# Shaping a nanobody against Phosphoesterase HXTX

The target is Phosphoesterase HXTX, a protein named for its histidine- and threonine-containing motifs.

Target sequence: MGTVTIGVSIAVPEPHGTLLQQRRAAFGDAAAHGIPTHVTLLPPTEVEAADLPAIEAHLIEVAESGRPFPMRLSGTGTFRPLSPVVYVRVAEGADACTWLQKQIRDGSGPVARELLFPYHPHVTVAHGIEEEAMDRAFESLADYEAEWPCMSFALYEQGEDAVWRKLRDFAFGAPVVPQPRKGRGERREKPQTTVS

Starting nanobody: QVQLQESGGGLVQAGGSLRLSCTTSGFISSFAFISWFRQAPGEEREFVGRIFRIDGSTRYADSVKGRFTISRDNAKNTFYLQMNSLKTEDTAVYYCAATIDLDWGQYWGQGTQVTVSS

Predicted complex (target, then binder):
Amino acid sequence: MGTVTIGVSIAVPEPHGTLLQQRRAAFGDAAAHGIPTHVTLLPPTEVEAADLPAIEAHLIEVAESGRPFPMRLSGTGTFRPLSPVVYVRVAEGADACTWLQKQIRDGSGPVARELLFPYHPHVTVAHGIEEEAMDRAFESLADYEAEWPCMSFALYEQGEDAVWRKLRDFAFGAPVVPQPRKGRGERREKPQTTVS
Amino acid sequence: QVQLQESGGGLVQAGGSLRLSCTTSGFISSFAFISWFRQAPGEEREFVGRIFRIDGSTRYADSVKGRFTISRDNAKNTFYLQMNSLKTEDTAVYYCAATIDLDWGQYWGQGTQVTVSS
Repeated sequence: MGTVTIGVSIAVPEPHGTLLQQRRAAFGDAAAHGIPTHVTLLPPTEVEAADLPAIEAHLIEVAESGRPFPMRLSGTGTFRPLSPVVYVRVAEGADACTWLQKQIRDGSGPVARELLFPYHPHVTVAHGIEEEAMDRAFESLADYEAEWPCMSFALYEQGEDAVWRKLRDFAFGAPVVPQPRKGRGERREKPQTTVS
Repeated sequence: QVQLQESGGGLVQAGGSLRLSCTTSGFISSFAFISWFRQAPGEEREFVGRIFRIDGSTRYADSVKGRFTISRDNAKNTFYLQMNSLKTEDTAVYYCAATIDLDWGQYWGQGTQVTVSS
């Protein structure tokens, strides 16, 4: 049983997910081949495999408390010189991502986690490659645009081969559709039939 | 630009000790943990141990528990694998790898050969 390394993210849907993953690899970031394109909610975290059921229960609760929201990606940014990362910006949906990651990492929950930097939602498209290639990533995706309704987040596990594989999707709560009351055994006004 | 580089491999007799180094650069502030792996000829790559950056906690494969120790030099971008009570079965190429919070990547060094003779 032992431990596993997990992550929680919003998957970037097709065609954008594959396109951005291929661009990341083409810039020289070979790690991209094992990393589905995503916005992080919980960074790589080692947990006991025996704790996965409690973690999944927590994630279900967080997702049920959330609602679908518009996600829009627009243009590029970089964390340089602090970190060698070029990313596509989350132009819409950042507040929802921030709320979600706080709930997931809650200090009294099963995956409490301190962050090295203040949370900043983003889609990585280059990490730790030559500076000229980092500049090309920044410039060539500067006009990139994508948008979709974000309906879920997902739990992933990293294999010994460094490939991230989805374990489970967690759908957000939907608006409650009014349902007929089945406890209507009590009196109700009978329709008056006026047949003419 | 080199981001991880192992060193300190070599030939050592069974029962002896050896310390490997993993020097990181270019992204020291962005990784979540450093792992050590090894691969013997004709074998699959095997997890050896891991150190987490934020709290310094460690985890080891059962085959090396009590014999191997991972540590960090607080003044340098260097992580160590101290290998004690070495056995001929520990002969392998040893790799360090960094796992990154910001992009979930795992990035590998070139490896260093350890040979344990009887």

The site includes a pocket lined by target strand residues G7, V8, S9, H38, T40, Y156 and W164, with loops carrying P44, F79, L116 and F117 nearby. Numbering is sequential along each chain and follows no antibody scheme.

All structures and binding outcomes here are predictions, with no measurements behind them. Each variant alters the working design, the best nanobody so far, and is compared with it.

## CDR3 and the strand surface

Problem: Binder T99 rests on target P44, binder D103 forms a salt bridge with target R24 and a hydrogen bond with target H127, and binder W104 fills the pocket. What does T99I/D103Y/W104N do?

Solution: The variant ranks far lower and has no reliable pose. Losing a charge pair and a large buried ring could both matter, but their effects cannot be separated here.

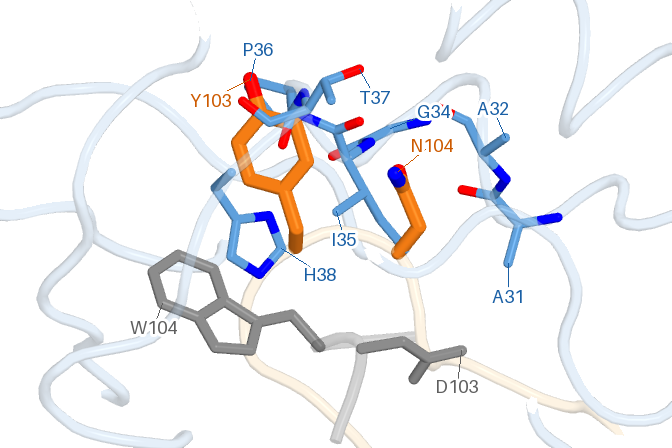
W104N and D103Y, overlaid on the earlier pose near target I35 and H38, with old side chains gray, new ones orange and target residues blue. In every panel, a dashed line is a polar contact in that particular model; some don't hold up in repeat predictions, and the text doesn't count them.

Problem: What about D103Y alone, replacing the aspartate beside target R24, T124 and H127?

Solution: The predicted effect is strongly negative, again with no dependable placement. Tyrosine cannot form the salt bridge and may be too bulky for this spot.

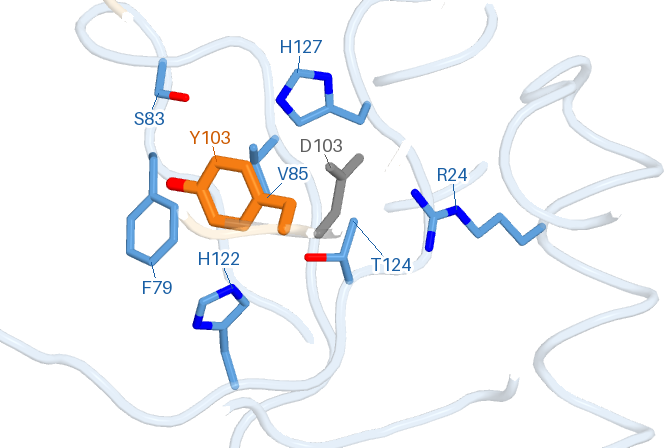
D103Y among target R24, H122, T124 and H127.

## CDR1, CDR2 and the flank of CDR3

Problem: Binder F31 grazes target L116, binder R50 forms a salt bridge with target E46, and binder Y107 packs against and hydrogen-bonds to target H127. How does F31R/R50I/Y107R fare?

Solution: It is a much poorer predicted binder, with an uncertain pose. Removing the charge pair and turning aromatic rings into cations are all plausible costs.

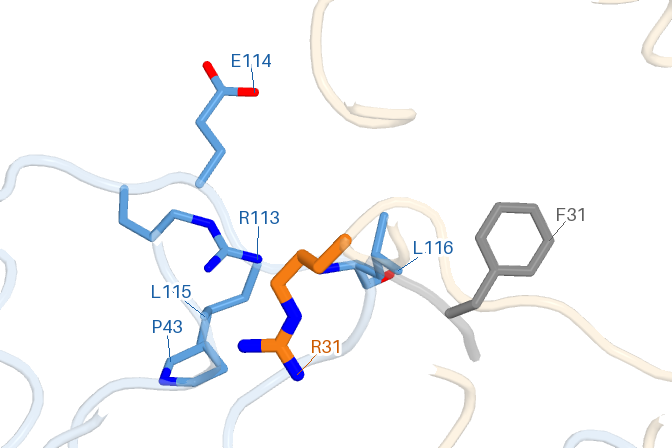
F31R, overlaid on the earlier pose near target P43, R113 and L116.

Problem: F31Y only adds a hydroxyl to the ring that skims target L116. Does that matter?

Solution: It ranks far lower, and no convincing complex emerges. So light a contact does not explain the result, though the position may tolerate polar groups poorly.

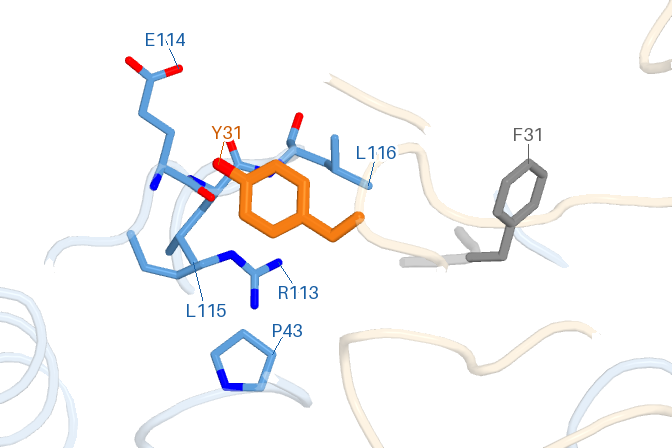
F31Y, overlaid on the earlier pose near target P43, R113 and L116.

Problem: Binder A32 has no consistent contact with the target. What happens when A32M lengthens it?

Solution: The substitution is predicted to destabilize the complex and leaves the pose unresolved. Methionine may crowd the loop where alanine fits.

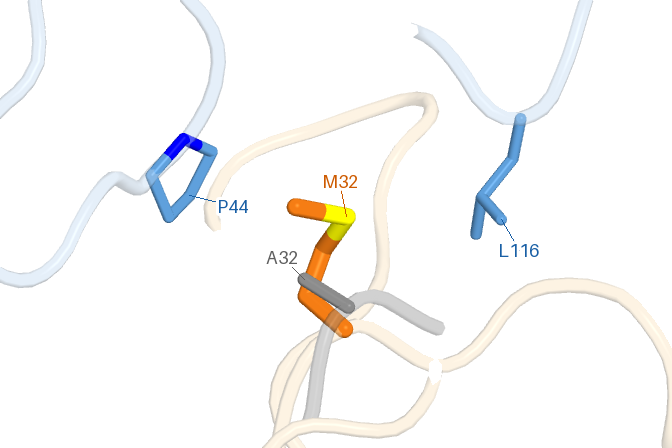
A32M beside target P44 and L116.

Problem: Binder Q106 brushes target Q158. What follows from making it nonpolar with Q106L?

Solution: The ranking is essentially unchanged, so the substitution is not kept. Leucine makes the same glancing contact, suggesting that the amide contributes little in this design.

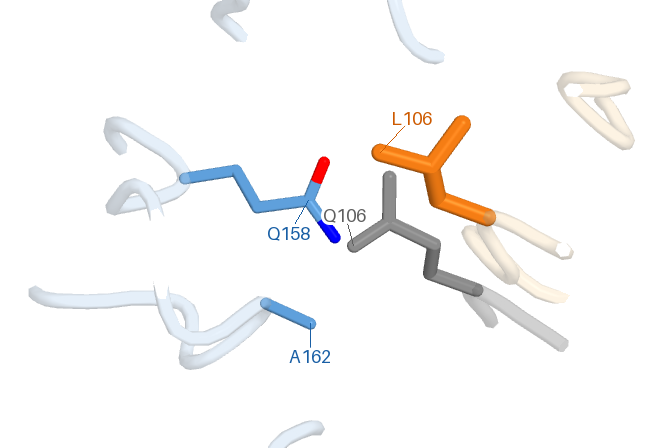
Q106L beside target Q158 and A162.

Problem: Binder G26 has no steady partner, while binder R50 pairs with target E46. How does G26V/R50N rank?

Solution: Far lower, with no trustworthy pose, so the starting nanobody remains the working design. Asparagine lacks the charge for a salt bridge, and valine may strain a backbone suited to glycine. Either could be responsible.

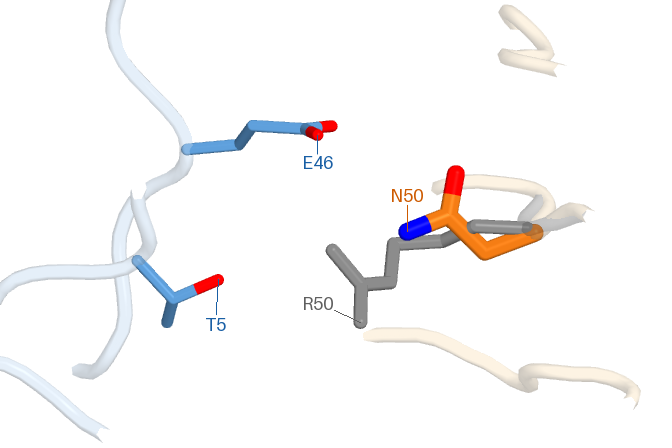
R50N, overlaid on the earlier pose near target T5 and E46.

## Around the target's L116 and F117 loop

Problem: Binder R53 lies against target L116, while binder D101 touches target P43 and forms a salt bridge with target R113. What does neutralizing both with R53Q/D101Q do?

Solution: The variant ranks higher and becomes the working design. Binder Q53 makes no lasting contact, while Q101 packs against target P43 and L116. Elsewhere, binder Q1 and F27 engage target G128, and binder S30 replaces D103 in hydrogen-bonding to target H127. Hydrogen bonds to target L82 and H122 are lost. A neutral amide may suit the proline and leucine surface better than a carboxylate, although neither substitution is tested alone.

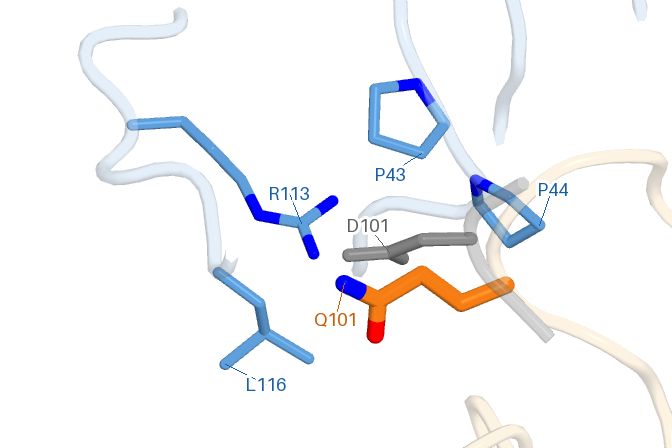
D101Q among target P43, P44, R113 and L116.

Problem: Binder I28 makes no regular contact with the target. What is the effect of I28T?

Solution: The variant is a poorer predicted binder. Threonine also lacks a steady partner, so contacts offer no explanation. Isoleucine may help hold CDR1 in shape.

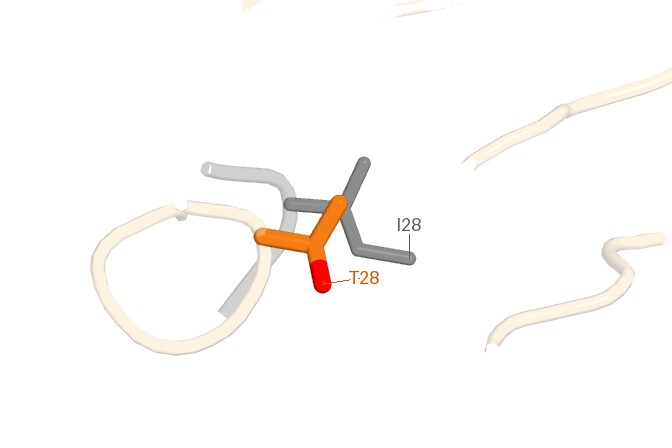
I28T, with no target residue close enough to draw.

Problem: Binder L102 leans on target F79, and its backbone hydrogen-bonds to target T40. How does L102F compare?

Solution: It is predicted to stabilize the complex and is carried forward. The backbone bond remains, and the ring settles against target V85 and F117. A larger aromatic side chain probably fills this hydrophobic recess more completely.

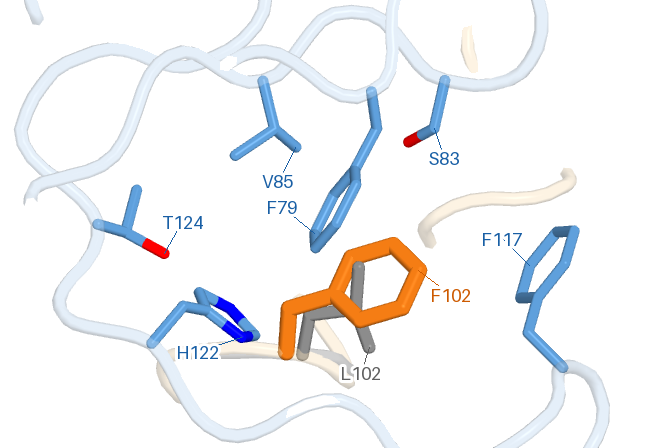
L102F among target F79, V85, F117 and H122.

## The pocket and its rim

Problem: Binder S30 hydrogen-bonds to target H127, binder F52 rests against target E46, and binder W104 occupies the pocket, hydrogen-bonding to target T40. What does S30F/F52K/W104M do?

Solution: The predicted effect is strongly negative. Binder F30 turns to target L82, S83 and F117, and binder K52 hardly reaches target E46 despite their opposite charges. Methionine stays in the pocket but loses target V8, S9 and the T40 bond. Poorer filling and lost hydrogen bonds are likely contributors.

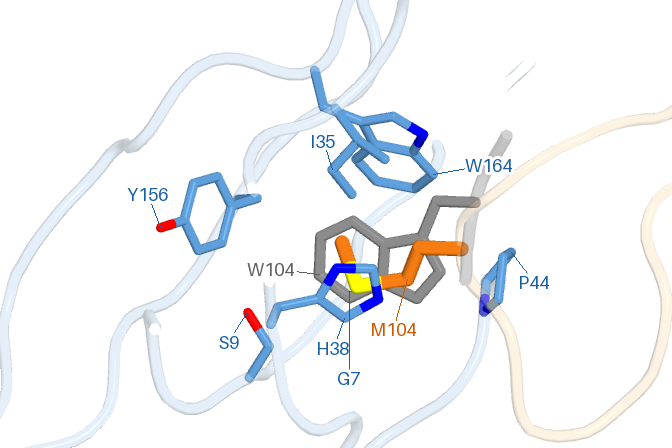
W104M among target G7, S9, H38, Y156 and W164.

Problem: Binder Q101 contacts target L116, binder W104 sits in the pocket, and binder Q106 now hydrogen-bonds to target Q158 and the A162 backbone. How does Q101S/W104F/Q106T fare?

Solution: It ranks far lower. Serine only skims target P43 and P44, and threonine keeps just the bond to target Q158. Phenylalanine preserves much of the pocket packing but lacks tryptophan's ring NH and loses the bond to target T40. Aromatic character alone may be insufficient, though the accompanying substitutions cloud that inference.

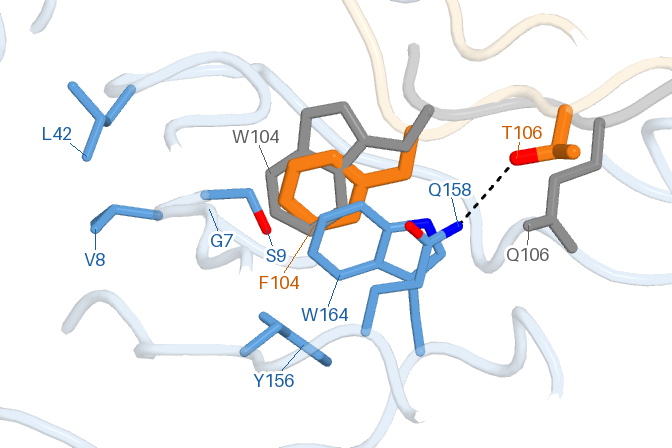
W104F and Q106T near target S9, Y156, Q158 and W164.

Problem: Binder F31 now has no steady contact, binder F33 packs against target T5 and P44, and binder Q106 bonds to target Q158 and A162. What about F31I/F33L/Q106T?

Solution: This is a better predicted binder and the new working design. Isoleucine grazes target L116, leucine lightly meets target T5, P44 and Q158, and threonine retains the bond to target Q158. Binder F27 shifts from target G128 to H127, binder F37 shifts from target A162 to E160, and binder S29 regains its bond to the target L82 backbone. Smaller side chains may let the nanobody seat more comfortably, but no single substitution can take the credit.

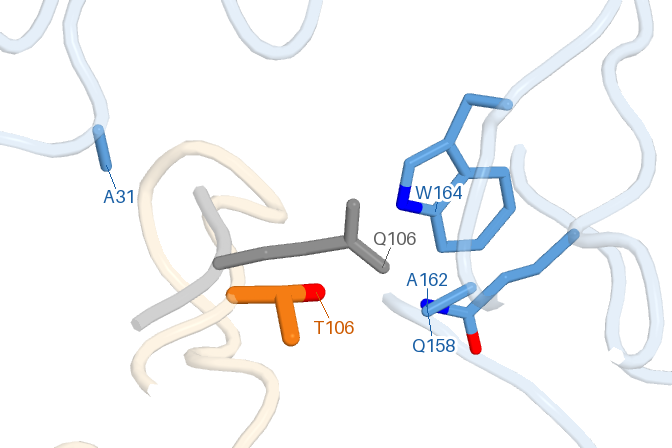
Q106T near target Q158, A162 and W164.

## The edges of the interface

Problem: Binder G26 just reaches target P84, and binder I54 lies against target L115 and L116. What is the effect of G26E/I54L?

Solution: The variant ranks lower. Glutamate gains a hydrogen bond to target H127, but binder F27 loses its packing there, and binder V2 and S29 lose contacts with target G128 and L82, respectively. Leucine keeps only target L116. The new bond apparently fails to repay these losses.

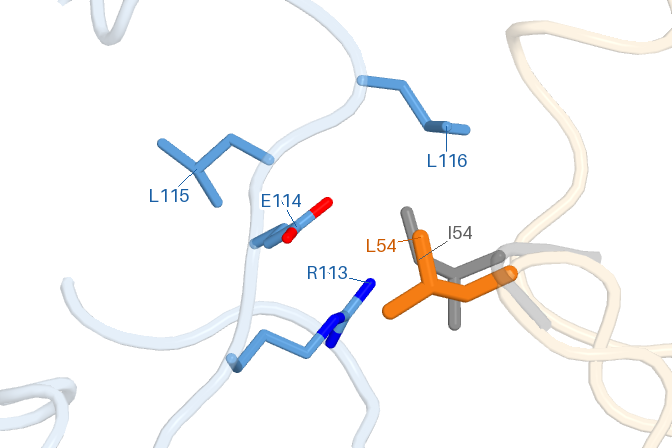
I54L beside target L115 and L116.

Problem: Binder S29 bonds to the target L82 backbone, binder L33 lightly touches target T5, P44 and Q158, and binder Q101 packs against target L116 and F117. How does S29F/L33F/Q101D, which restores two starting residues, compare?

Solution: It is predicted to destabilize the complex greatly. The salt bridge to target R113 returns, as does packing against target T5 and P44. Binder F29 touches target L82 and F117 but loses serine's hydrogen bond, while binder F27, S30 and A32 lose packing. Disturbance of CDR1 may outweigh the recovered contacts.

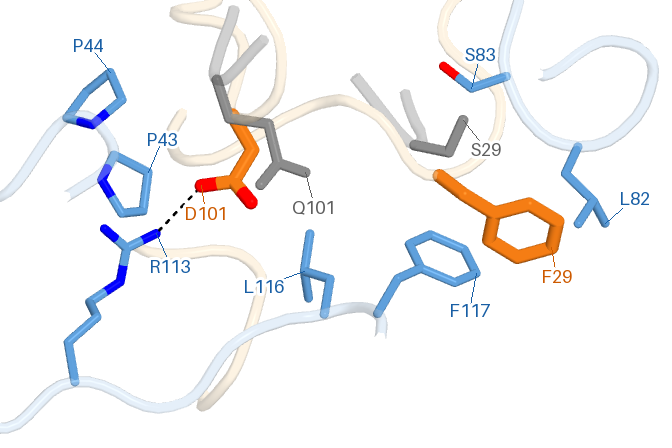
Q101D and S29F near target P43, L82, R113 and F117.

## The whole interface

The best design carries F31I/F33L/R53Q/D101Q/L102F/Q106T. It ranks far higher than the start, and its interface is modelled with confidence.

Final sequence: QVQLQESGGGLVQAGGSLRLSCTTSGFISSIALISWFRQAPGEEREFVGRIFQIDGSTRYADSVKGRFTISRDNAKNTFYLQMNSLKTEDTAVYYCAATIQFDWGTYWGQGTQVTVSS

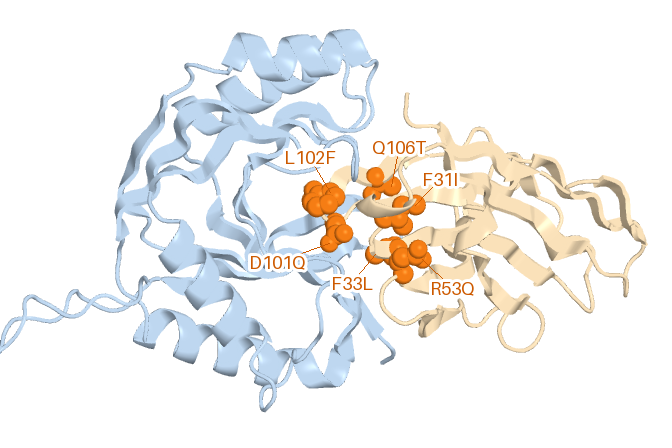
The final complex, with the target pale blue, the binder pale orange and side chains that differ from the start as orange spheres.

The predictions favor an interface built around the binder's CDR3. Tryptophan at 104 fills the pocket and hydrogen-bonds to target T40, aspartate at 103 pairs with target R24, and phenylalanine at 102 packs among target F79, V85 and F117. Neutral glutamine at 101, against target L116 and F117, is favored together with glutamine at 53.

In the binder's CDR1, they favor isoleucine at 28 and a small side chain at 32. With less certainty, they favor hydrogen-bonding serines at 29 and 30, and aliphatic residues at 31 and 33 combined with threonine at CDR3 position 106.

The computed rankings argue against shrinking binder W104, replacing D103 with a bulky neutral ring, adding polarity at 28 or 31, or crowding the small CDR1 positions. An added salt bridge or hydrogen bond is not expected to help if the surrounding packing suffers.